Binding a charged helical surface on a DUF1330 protein

A surface crowded with both acids and bases poses a chemical problem. Each charged group that a binder covers gives up some of its water, and the new contacts must repay that cost. The target here, a DUF1330 domain-containing protein from Actinomycetes, presented such a surface, mostly helical, to an antibody Fv.

Target sequence: MHELADKNKYVAFLFMKISPEYFALGREGIHEVSAGHAREMGKYAKQLTHVVCSGVDARYDQVTMVEADSLEEIHAAATDFRMGAKARYIEIVDIVVGMKAPPRGLAKRA

Starting design: VH: QVQLVQSGAEVKKPGASVKVSCKAFGYTFIFHYLHWVRQAPGQGLEWVGWISPDFGKPRYAQKFQGRVTMTRDTSISTAYMELSRLRSDDTAVYYCAREVITAYSYLASWGQGTMVTVSS VL: DIQMTQSPSSVSASVGDRVTIACQASQYIGDGLNWYQQRPGKAPQLLIYAADKLQSGVPSRFSGSGSGTDFTLTINSLQPEDFATYYCQQLSAKTSTFGGGTKLEIK

A model of the two together, with the target as the first chain:
């Protein structure tokens, strides 16, 4: 029995609100918080993309797309913050998680 | 002042287990990942793994997967590393180290080391 | 896992010399490379983080350079206290790896 070689990975969209206190940090402080937050998430998940939603979507300020090998890692990436960013500057307010679909043409009917 | 104080030296027989402790002082224990690194006599540094003290989730080097367990007790700011099914090539000094994450990540503070000797 | 290759394994040098130590990663690690100094019988101490940034209290005769896969630690004008073993470390992924070390000995 031969399956297509791809082991499906989990992908999550982390929807975030950014507090006014974040922008009061100045350029160096913003860099420290944002880069630190990315490194903390990187302990568990790979960042695929990051988009700014301010001025386009009223519900969220930013969305980060990450991938990981397990749901436990997605949970950790969303919740295990050491910089205190979740409590002060960045709050994840919604999470959408799924598995990567197989590429079309490779997963056609066996 | 940041300080990591480790438990004392251990002598073990092959097949036994050892549990090394690392007590943290001078910083908020749950805010920093904690690493374990070992060094066999006359050899280099070898990364064993890290633990998130707040979340409690560890990650181990592949070489140690299945033999190492990292835990912590946040009420006493103490991390533990347990290595099972010991053999003579596990003889080493075992260090704990505090990771600092700013815009960058590095191991800023190290414990004094714990010598573990495995001999029959 | 990412392999870290460090060279040379040992160097003999005199006080006042300039020494260069190399570290190569098996894959791209950006600037996620740290350097540590270890004196005999002591725990390692951080020297340089993010490839080229000196830790507080480290003398300016130490410098780091490189990005991606190839990194260098340089010590200008060696002092007696610099005779130690030096390790590079990648800490840019879920796991970490140390180089094999470079022992710097007095000639």
């Amino acid at each position: 029995m031969h399956e297509l070689a791809d082991k499906n990975k989990y992908v999550a969209f982390l929807f975030m609100k950014i507090s006014p206190e974040y922008f009061a940090l100045g350029r160096e402080g913003i860099h420290e918080v944002s880069a630190g937050h990315a490194r903390e998430m990187g302990k568990y998940a790979k960042q695929l993309t990051h988009v700014v939603c301010s001025g386009v979507d009223a519900r969220y300020d930013q969305v980060t797309m990450v991938e990981a090998d397990s749901l436990e890692e997605i949970h950790a990436a969303a919740t295990d913050f050491r910089m205190g960013a979740k409590a002060r500057y960045i709050e994840i307010v919604d999470i959408v998680v799924g598995m990567k679909a197989p590429p079309r043409g490779l997963a056609k009917r066996a | 002042q940041v300080q990591l104080v480790q438990s004392g030296a251990e002598v073990k027989k092959p097949g036994a287990s050892v549990k090394v402790s690392c007590k943290a002082f001078g910083y908020t224990f749950i805010f920093h990942y904690l690493h374990w690194v070992r060094q066999a006599p006359g050899q280099g540094l070898e990364w064993v793994g890290w633990i998130s003290p707040d979340f409690g989730k560890p990650r181990y080097a592949q070489k140690f997967q299945g033999r190492v367990t990292m835990t912590r007790d946040t009420s006493i700011s103490t991390a533990y590393m347990e290595l099972s099914r010991l053999r003579s090539d596990d003889t080493a000094v075992y260090y704990c180290a505090r990771e600092v994450i700013t815009a960058y990540s590095y191991l800023a503070s190290w414990g004094q080391g714990t010598m573990v000797t495995v001999s029959s | 896992d990412i392999q870290m290759t460090q060279s040379p394994s040992s160097v003999s040098a005199s006080v006042g010399d300039r020494v260069t130590i190399a570290c190569q990663a098996s894959q791209y690690i950006g600037d996620g490379l740290n350097w540590y100094q270890q004196r005999p019988g002591k725990a390692p101490q951080l020297l340089i983080y993010a490839a080229d940034k000196l830790q507080s209290g480290v003398p300016s005769r130490f410098s780091g350079s490189g990005s991606g896969t190839d990194f260098t630690l340089t010590i200008n004008s060696l002092q007696p206290e610099d005779f130690a073993t030096y390790y590079c470390q990648q800490l840019s992924a879920k796991t970490s790896t140390f180089g094999g070390g470079t022992k710097l000995e007095i000639k």

All structures and outcomes below were computed from a structural model, so they are plausible predictions that no measurement has verified. Binder residues are marked HC (heavy chain) or LC (light chain) and numbered sequentially along each chain. Each design was made from and compared with the template, meaning the best design so far.

Design 1. HC A103S changed a CDR-H3 alanine that rested against target His31 and made a backbone hydrogen bond to target Arg39. Predicted affinity following the mutation turned out far lower, and the starting design remained the template. The variant had no reliable bound structure. Serine adds only a hydroxyl, so the cost may have come from placing a polar group where a methyl had packed.

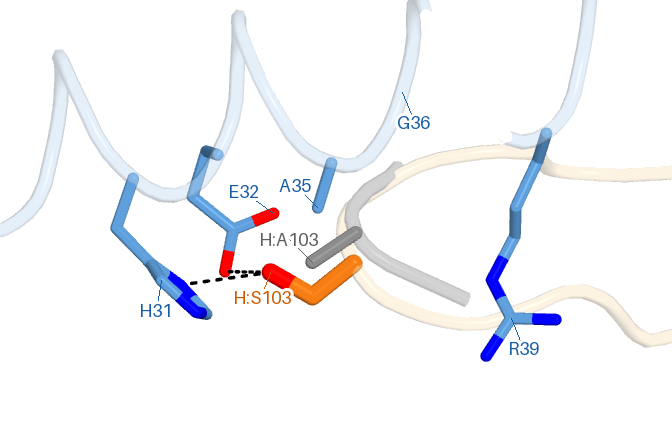
HC A103S beside target His31, Ala35 and Arg39, with the old side chain in gray, the new one in orange and target residues in blue. In every panel, a dashed line is a polar contact in that particular model; some don't hold up in repeat predictions, and the text doesn't count them.

Design 2. HC Y104L replaced the next CDR-H3 residue, a tyrosine that only grazed target His31 and Arg39. The change seemed to hurt predicted binding badly and was dropped. The leucine's contacts were uncertain, and the tyrosine's light touch did not explain so large a loss. The ring may have supported the shape of the loop.

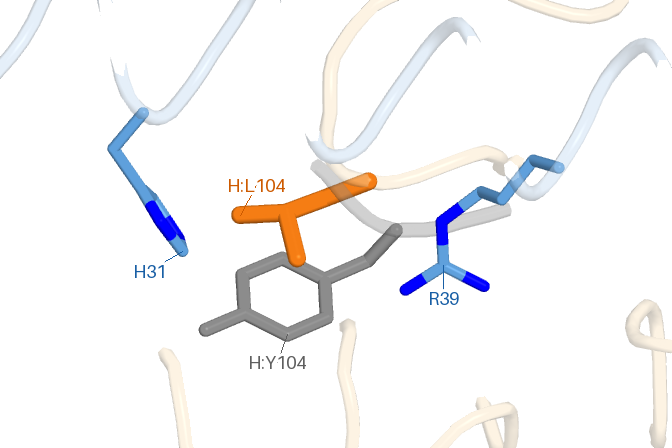
HC Y104L near target His31 and Arg39.

Design 3. HC R59A + Y104Q removed a CDR-H2 salt bridge to target Glu73, along with the ring that brushed target His31 and Arg39. Adding the pair was expected to make binding much weaker, so neither was kept. The binder could not be placed with confidence. Losing the charge pair, the ring or both could have been responsible.

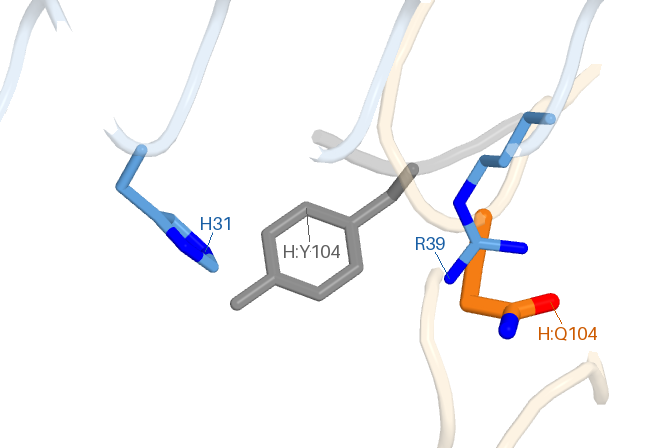
HC Y104Q, laid onto the template's pose, near target His31 and Arg39.

Design 4. HC A103Y put a large aromatic residue in place of the alanine that contacted target His31 and Arg39. The prediction was that, if tested, it would come out far behind the template, and it was set aside. No dependable contacts emerged. Since the much smaller serine also fared poorly, bulk alone seemed an incomplete explanation.

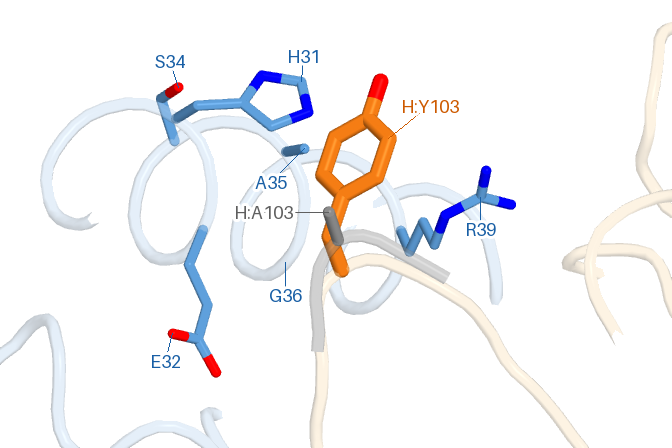
HC A103Y, overlaid on the template's pose, with target His31, Ser34, Ala35 and Arg39.

Design 5. HC F55K exchanged a CDR-H2 ring lying against target His75, Ala76 and Asp80 for a flexible, positive side chain. In its presence, modelled binding appeared greatly diminished, and the template stood. The bound arrangement was unresolved. Any attraction to target Asp80 apparently failed to compensate, perhaps because lysine could not reach a useful partner after shedding water.

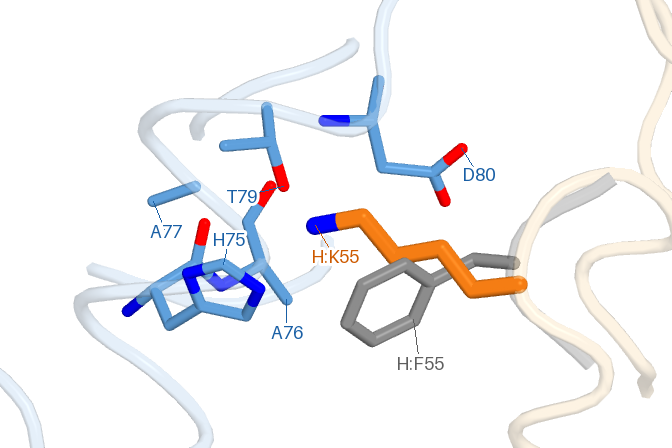
HC F55K, laid onto the template's pose, beside target His75, Ala76, Thr79 and Asp80.

Design 6. HC A103R placed a long, positive side chain where alanine had met target His31 and Arg39. The computed verdict: likely a poorer binder than the template, so it was not kept. The loss was smaller than with serine or tyrosine, though again there was no trustworthy structure. Nearby target Glu28 and Glu32 might have partly offset a poor fit.

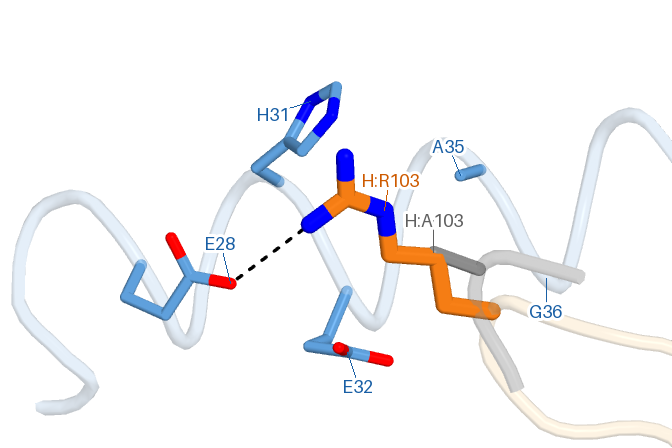
HC A103R near target Glu28, His31 and Glu32.

Design 7. HC T102R + A103S altered two adjacent CDR-H3 residues. The threonine had leaned on target Glu32 and shared a backbone-to-backbone hydrogen bond with target Gly36, while the alanine met target His31 and Arg39. Computed affinity turned out far lower, and both mutations were discarded. New contacts could not be assigned. Because the serine alone had already caused a large loss, the arginine's own effect remained unknown.

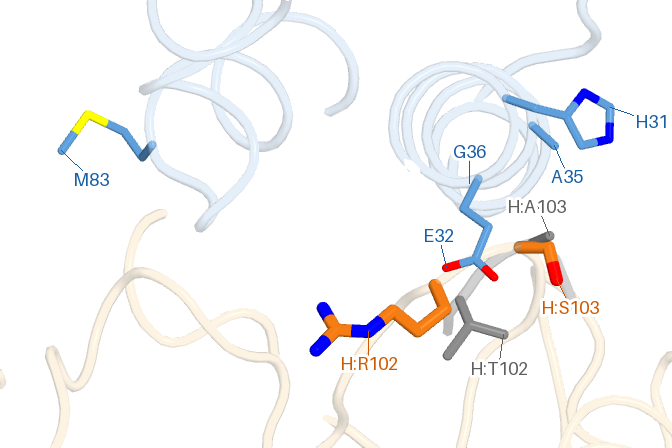
HC T102R + A103S with target His31, Glu32, Gly36 and Met83.

Design 8. HC Y33F removed the hydroxyl from a CDR-H1 tyrosine that lay against target Lys43 and Arg82 and hydrogen bonded to target Asp80. The change seemed to hurt severely in the prediction, and tyrosine stayed. Although no reliable complex emerged, the chemistry was suggestive: phenylalanine keeps the ring, so the missing bond to target Asp80 was the likely cause.

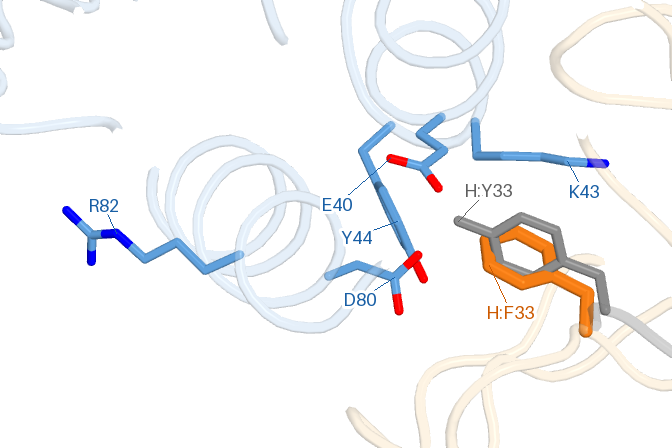
HC Y33F among target Lys43, Tyr44, Asp80 and Arg82.

Design 9. HC Y33K replaced the same tyrosine, with its contacts to target Lys43, Asp80 and Arg82, by an amine on a flexible chain. Adding it was expected to make binding far weaker, and it was rejected. Where the lysine would sit was unclear. It gave up the ring and hydroxyl, and the target's two basic residues may have repelled it.

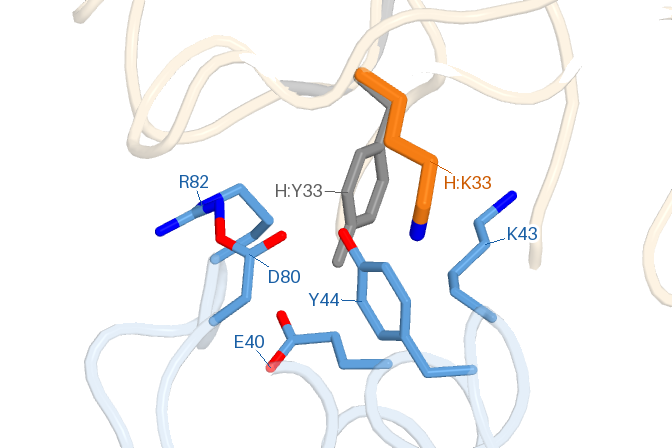
HC Y33K, overlaid on the template's pose, near target Glu40, Lys43, Asp80 and Arg82.

Design 10. LC K94F changed a CDR-L3 lysine that lay along target Tyr44, hydrogen bonded to that residue's backbone and formed a salt bridge with target Glu73. If tested, this design was expected to finish well behind the template, so lysine was retained. The ring's contacts could not be established, but phenylalanine can supply neither polar interaction, which probably accounted for the loss.

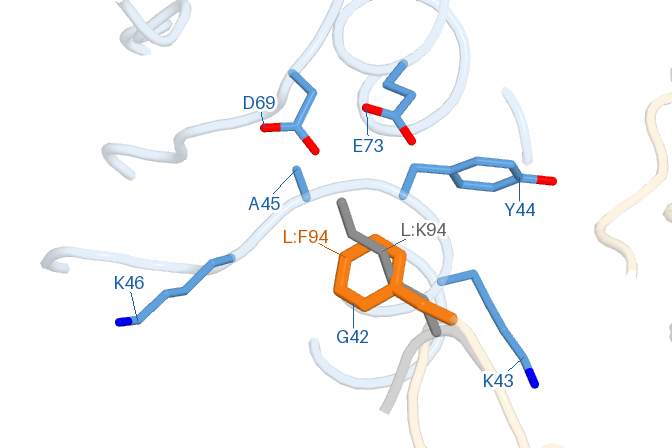
LC K94F, laid onto the template's pose, beside target Tyr44, Asp69 and Glu73.

Design 11. HC F55S + T102G shortened two side chains, the ring on target His75, Ala76 and Asp80 and the threonine by target Glu32 and Gly36. With both present, predicted binding appeared sharply diminished, and the template was unchanged. No convincing complex was obtained. Glycine may have loosened CDR-H3 and its backbone bond to target Gly36, but this design did not separate the two effects.

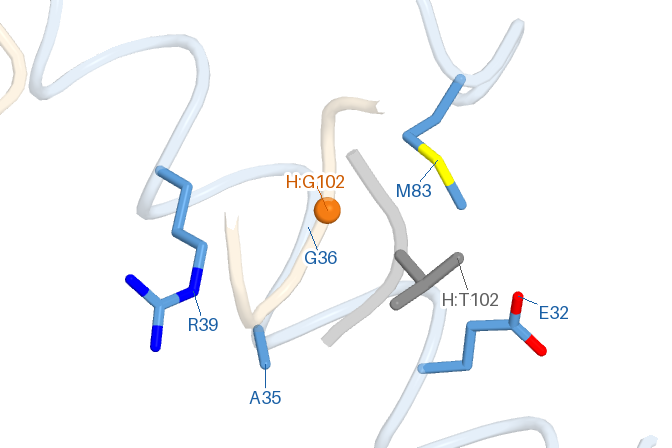
HC T102G, overlaid on the template's pose, with target Glu32, Gly36 and Arg39.

Design 12. HC Y33W offered a larger ring in place of the tyrosine touching target Lys43, Asp80 and Arg82. The prediction: likely a much poorer binder than the template, and it went no further. The tryptophan's placement was uncertain. Taken with phenylalanine and lysine, it suggested that this position needed both the size of tyrosine's ring and the reach of its hydroxyl.

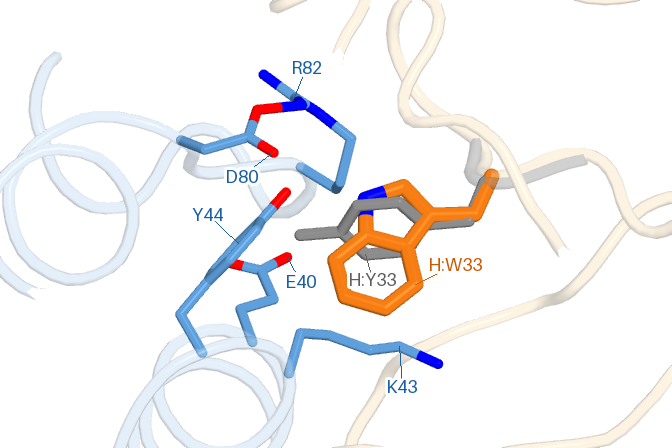
HC Y33W, laid onto the template's pose, among target Lys43, Tyr44, Asp80 and Arg82.

Design 13. HC K57F replaced a CDR-H2 lysine that rested on target Tyr44. Predicted affinity following the mutation turned out higher, and this design became the template. The phenylalanine kept that contact and also packed against target Glu72, Glu73 and Ala76. The lysine had made no salt bridge despite the nearby acids, so a broad ring probably used the space better. Elsewhere, HC Tyr33 gained packing and a hydrogen bond with target Tyr44, and HC Phe55 traded packing on target Asp80 for target Thr79.

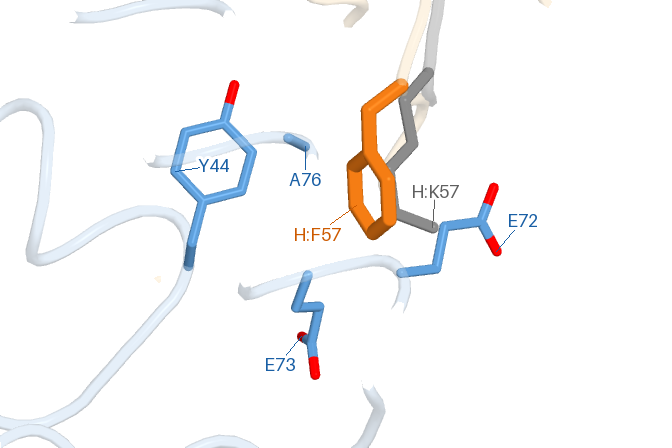
HC K57F with target Tyr44, Glu72, Glu73 and Ala76.

Design 14. HC F55R + LC D31W changed both chains. In the new template, HC Phe55 touched target Glu72, His75, Ala76 and Thr79 and made a backbone hydrogen bond to target Asp80, while LC Asp31 in CDR-L1 formed a salt bridge with target Arg39. The change seemed to do essentially nothing to predicted binding and was not carried forward. The arginine hydrogen bonded to target His75 and Thr79 and lay against target His75 and Ala76, but the tryptophan found no lasting contact. Also lost were the packing of HC Phe57 on target Ala76, a backbone hydrogen bond from HC Ile101 to target Lys86, and a salt bridge from LC Lys94 to target Asp69. Gains and losses may have cancelled.

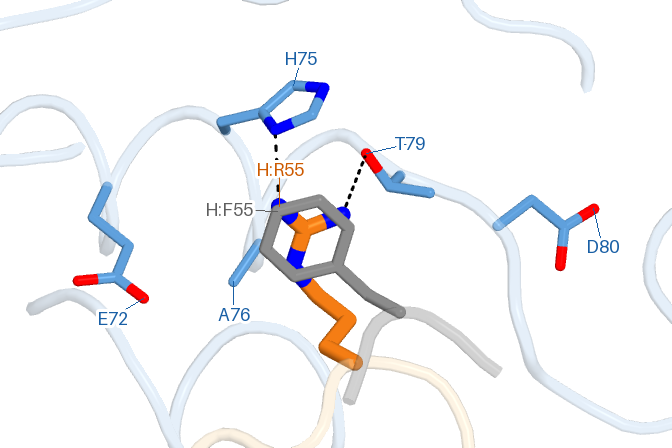
HC F55R beside target His75, Ala76, Thr79 and Asp80.

Design 15. HC F31R + F55S replaced two rings, one in CDR-H1 resting on target Gly84 and Ala85, the other lying along the target helix from Glu72 to Asp80. Adding the pair was predicted to make binding tighter, and both joined HC K57F in the template. The arginine only skimmed target Met83 and Ala85. The serine still met target Ala76 and Thr79, kept the backbone bond to target Asp80 and added a side-chain hydrogen bond to it. That bond was a plausible source of the gain, although neither mutation was tried alone. The same serine had appeared in design 11 with a different partner and template, a reminder that a pair's result need not describe each member.

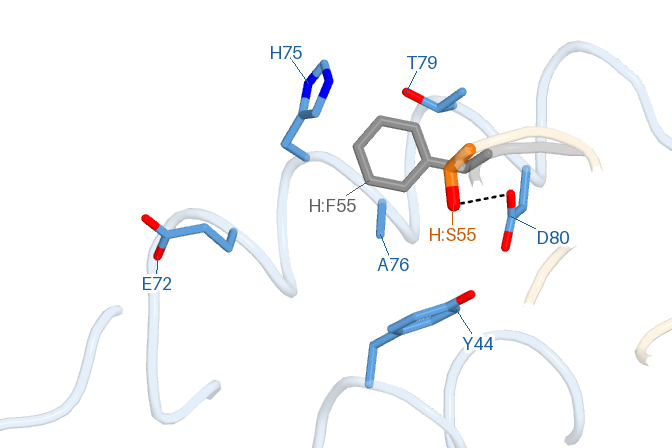
HC F55S near target Ala76, Thr79 and Asp80.

Design 16. HC D54S changed a CDR-H2 aspartate that touched target Met83 and sat close to the likewise negative target Asp80. If tested, it was expected to come out ahead of the template, and it was kept. The serine preserved the methionine contact and hydrogen bonded to target Asp80, probably turning a repulsion into an attraction. HC Ile30 gained packing on target Met83, as did HC Ile101 on target Arg39. Meanwhile, HC Tyr33 lost its hydrogen bond to target Tyr44, and LC Lys94 lost packing on target Lys43.

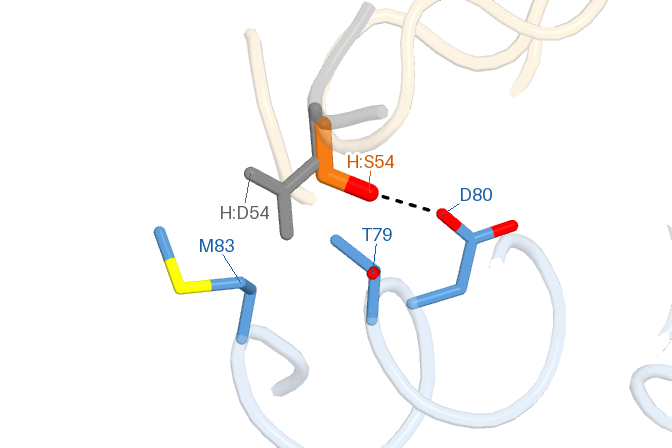
HC D54S with target Thr79, Asp80 and Met83.

Design 16 was the best overall. It carried HC F31R + D54S + F55S + K57F, had a confidently modelled interface and was predicted to bind far better than the starting design.

Final design: VH: QVQLVQSGAEVKKPGASVKVSCKAFGYTFIRHYLHWVRQAPGQGLEWVGWISPSSGFPRYAQKFQGRVTMTRDTSISTAYMELSRLRSDDTAVYYCAREVITAYSYLASWGQGTMVTVSS VL: DIQMTQSPSSVSASVGDRVTIACQASQYIGDGLNWYQQRPGKAPQLLIYAADKLQSGVPSRFSGSGSGTDFTLTINSLQPEDFATYYCQQLSAKTSTFGGGTKLEIK

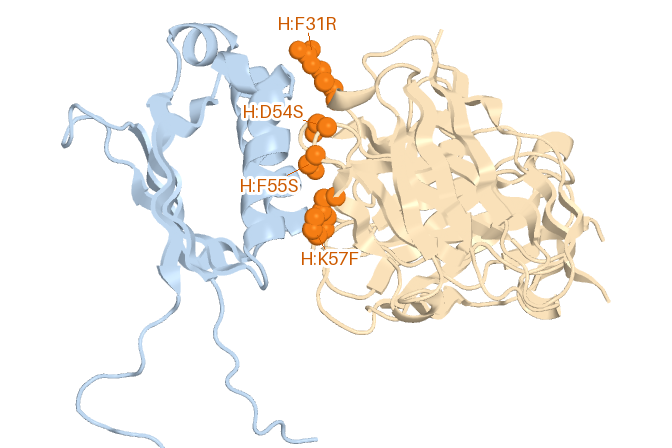
The whole final complex, with the target in pale blue, the binder in pale orange and the side chains that differ from the start as orange spheres.

The predictions favored surrounding target Asp80 with neutral hydroxyl groups, supplied by HC Tyr33, Ser52, Ser54 and Ser55. They also favored aromatic packing around target Tyr44, from HC Tyr33, Trp50 and Phe57. Charged residues met opposite partners: LC Lys94 with target Asp69 and Glu73, HC Arg59 with target Glu73, HC Glu99 with target Lys43, and LC Asp31 with target Arg39. Of these, only LC Lys94 was probed alone. In CDR-H3, HC Ile101, Thr102 and Ala103 held the target from His31 to Glu40 through packing and backbone hydrogen bonds, with alanine preferred at HC 103 and tyrosine at HC 104.

The same predictions argued against an acid at HC 54 beside target Asp80, a larger or more polar residue at HC 103, and trading the charge of LC Lys94 for a ring. They also disfavored every replacement tried for HC Tyr33, and lysine at HC 55 or 57. On this surface, a nearby target acid was not reason enough to add a positive charge.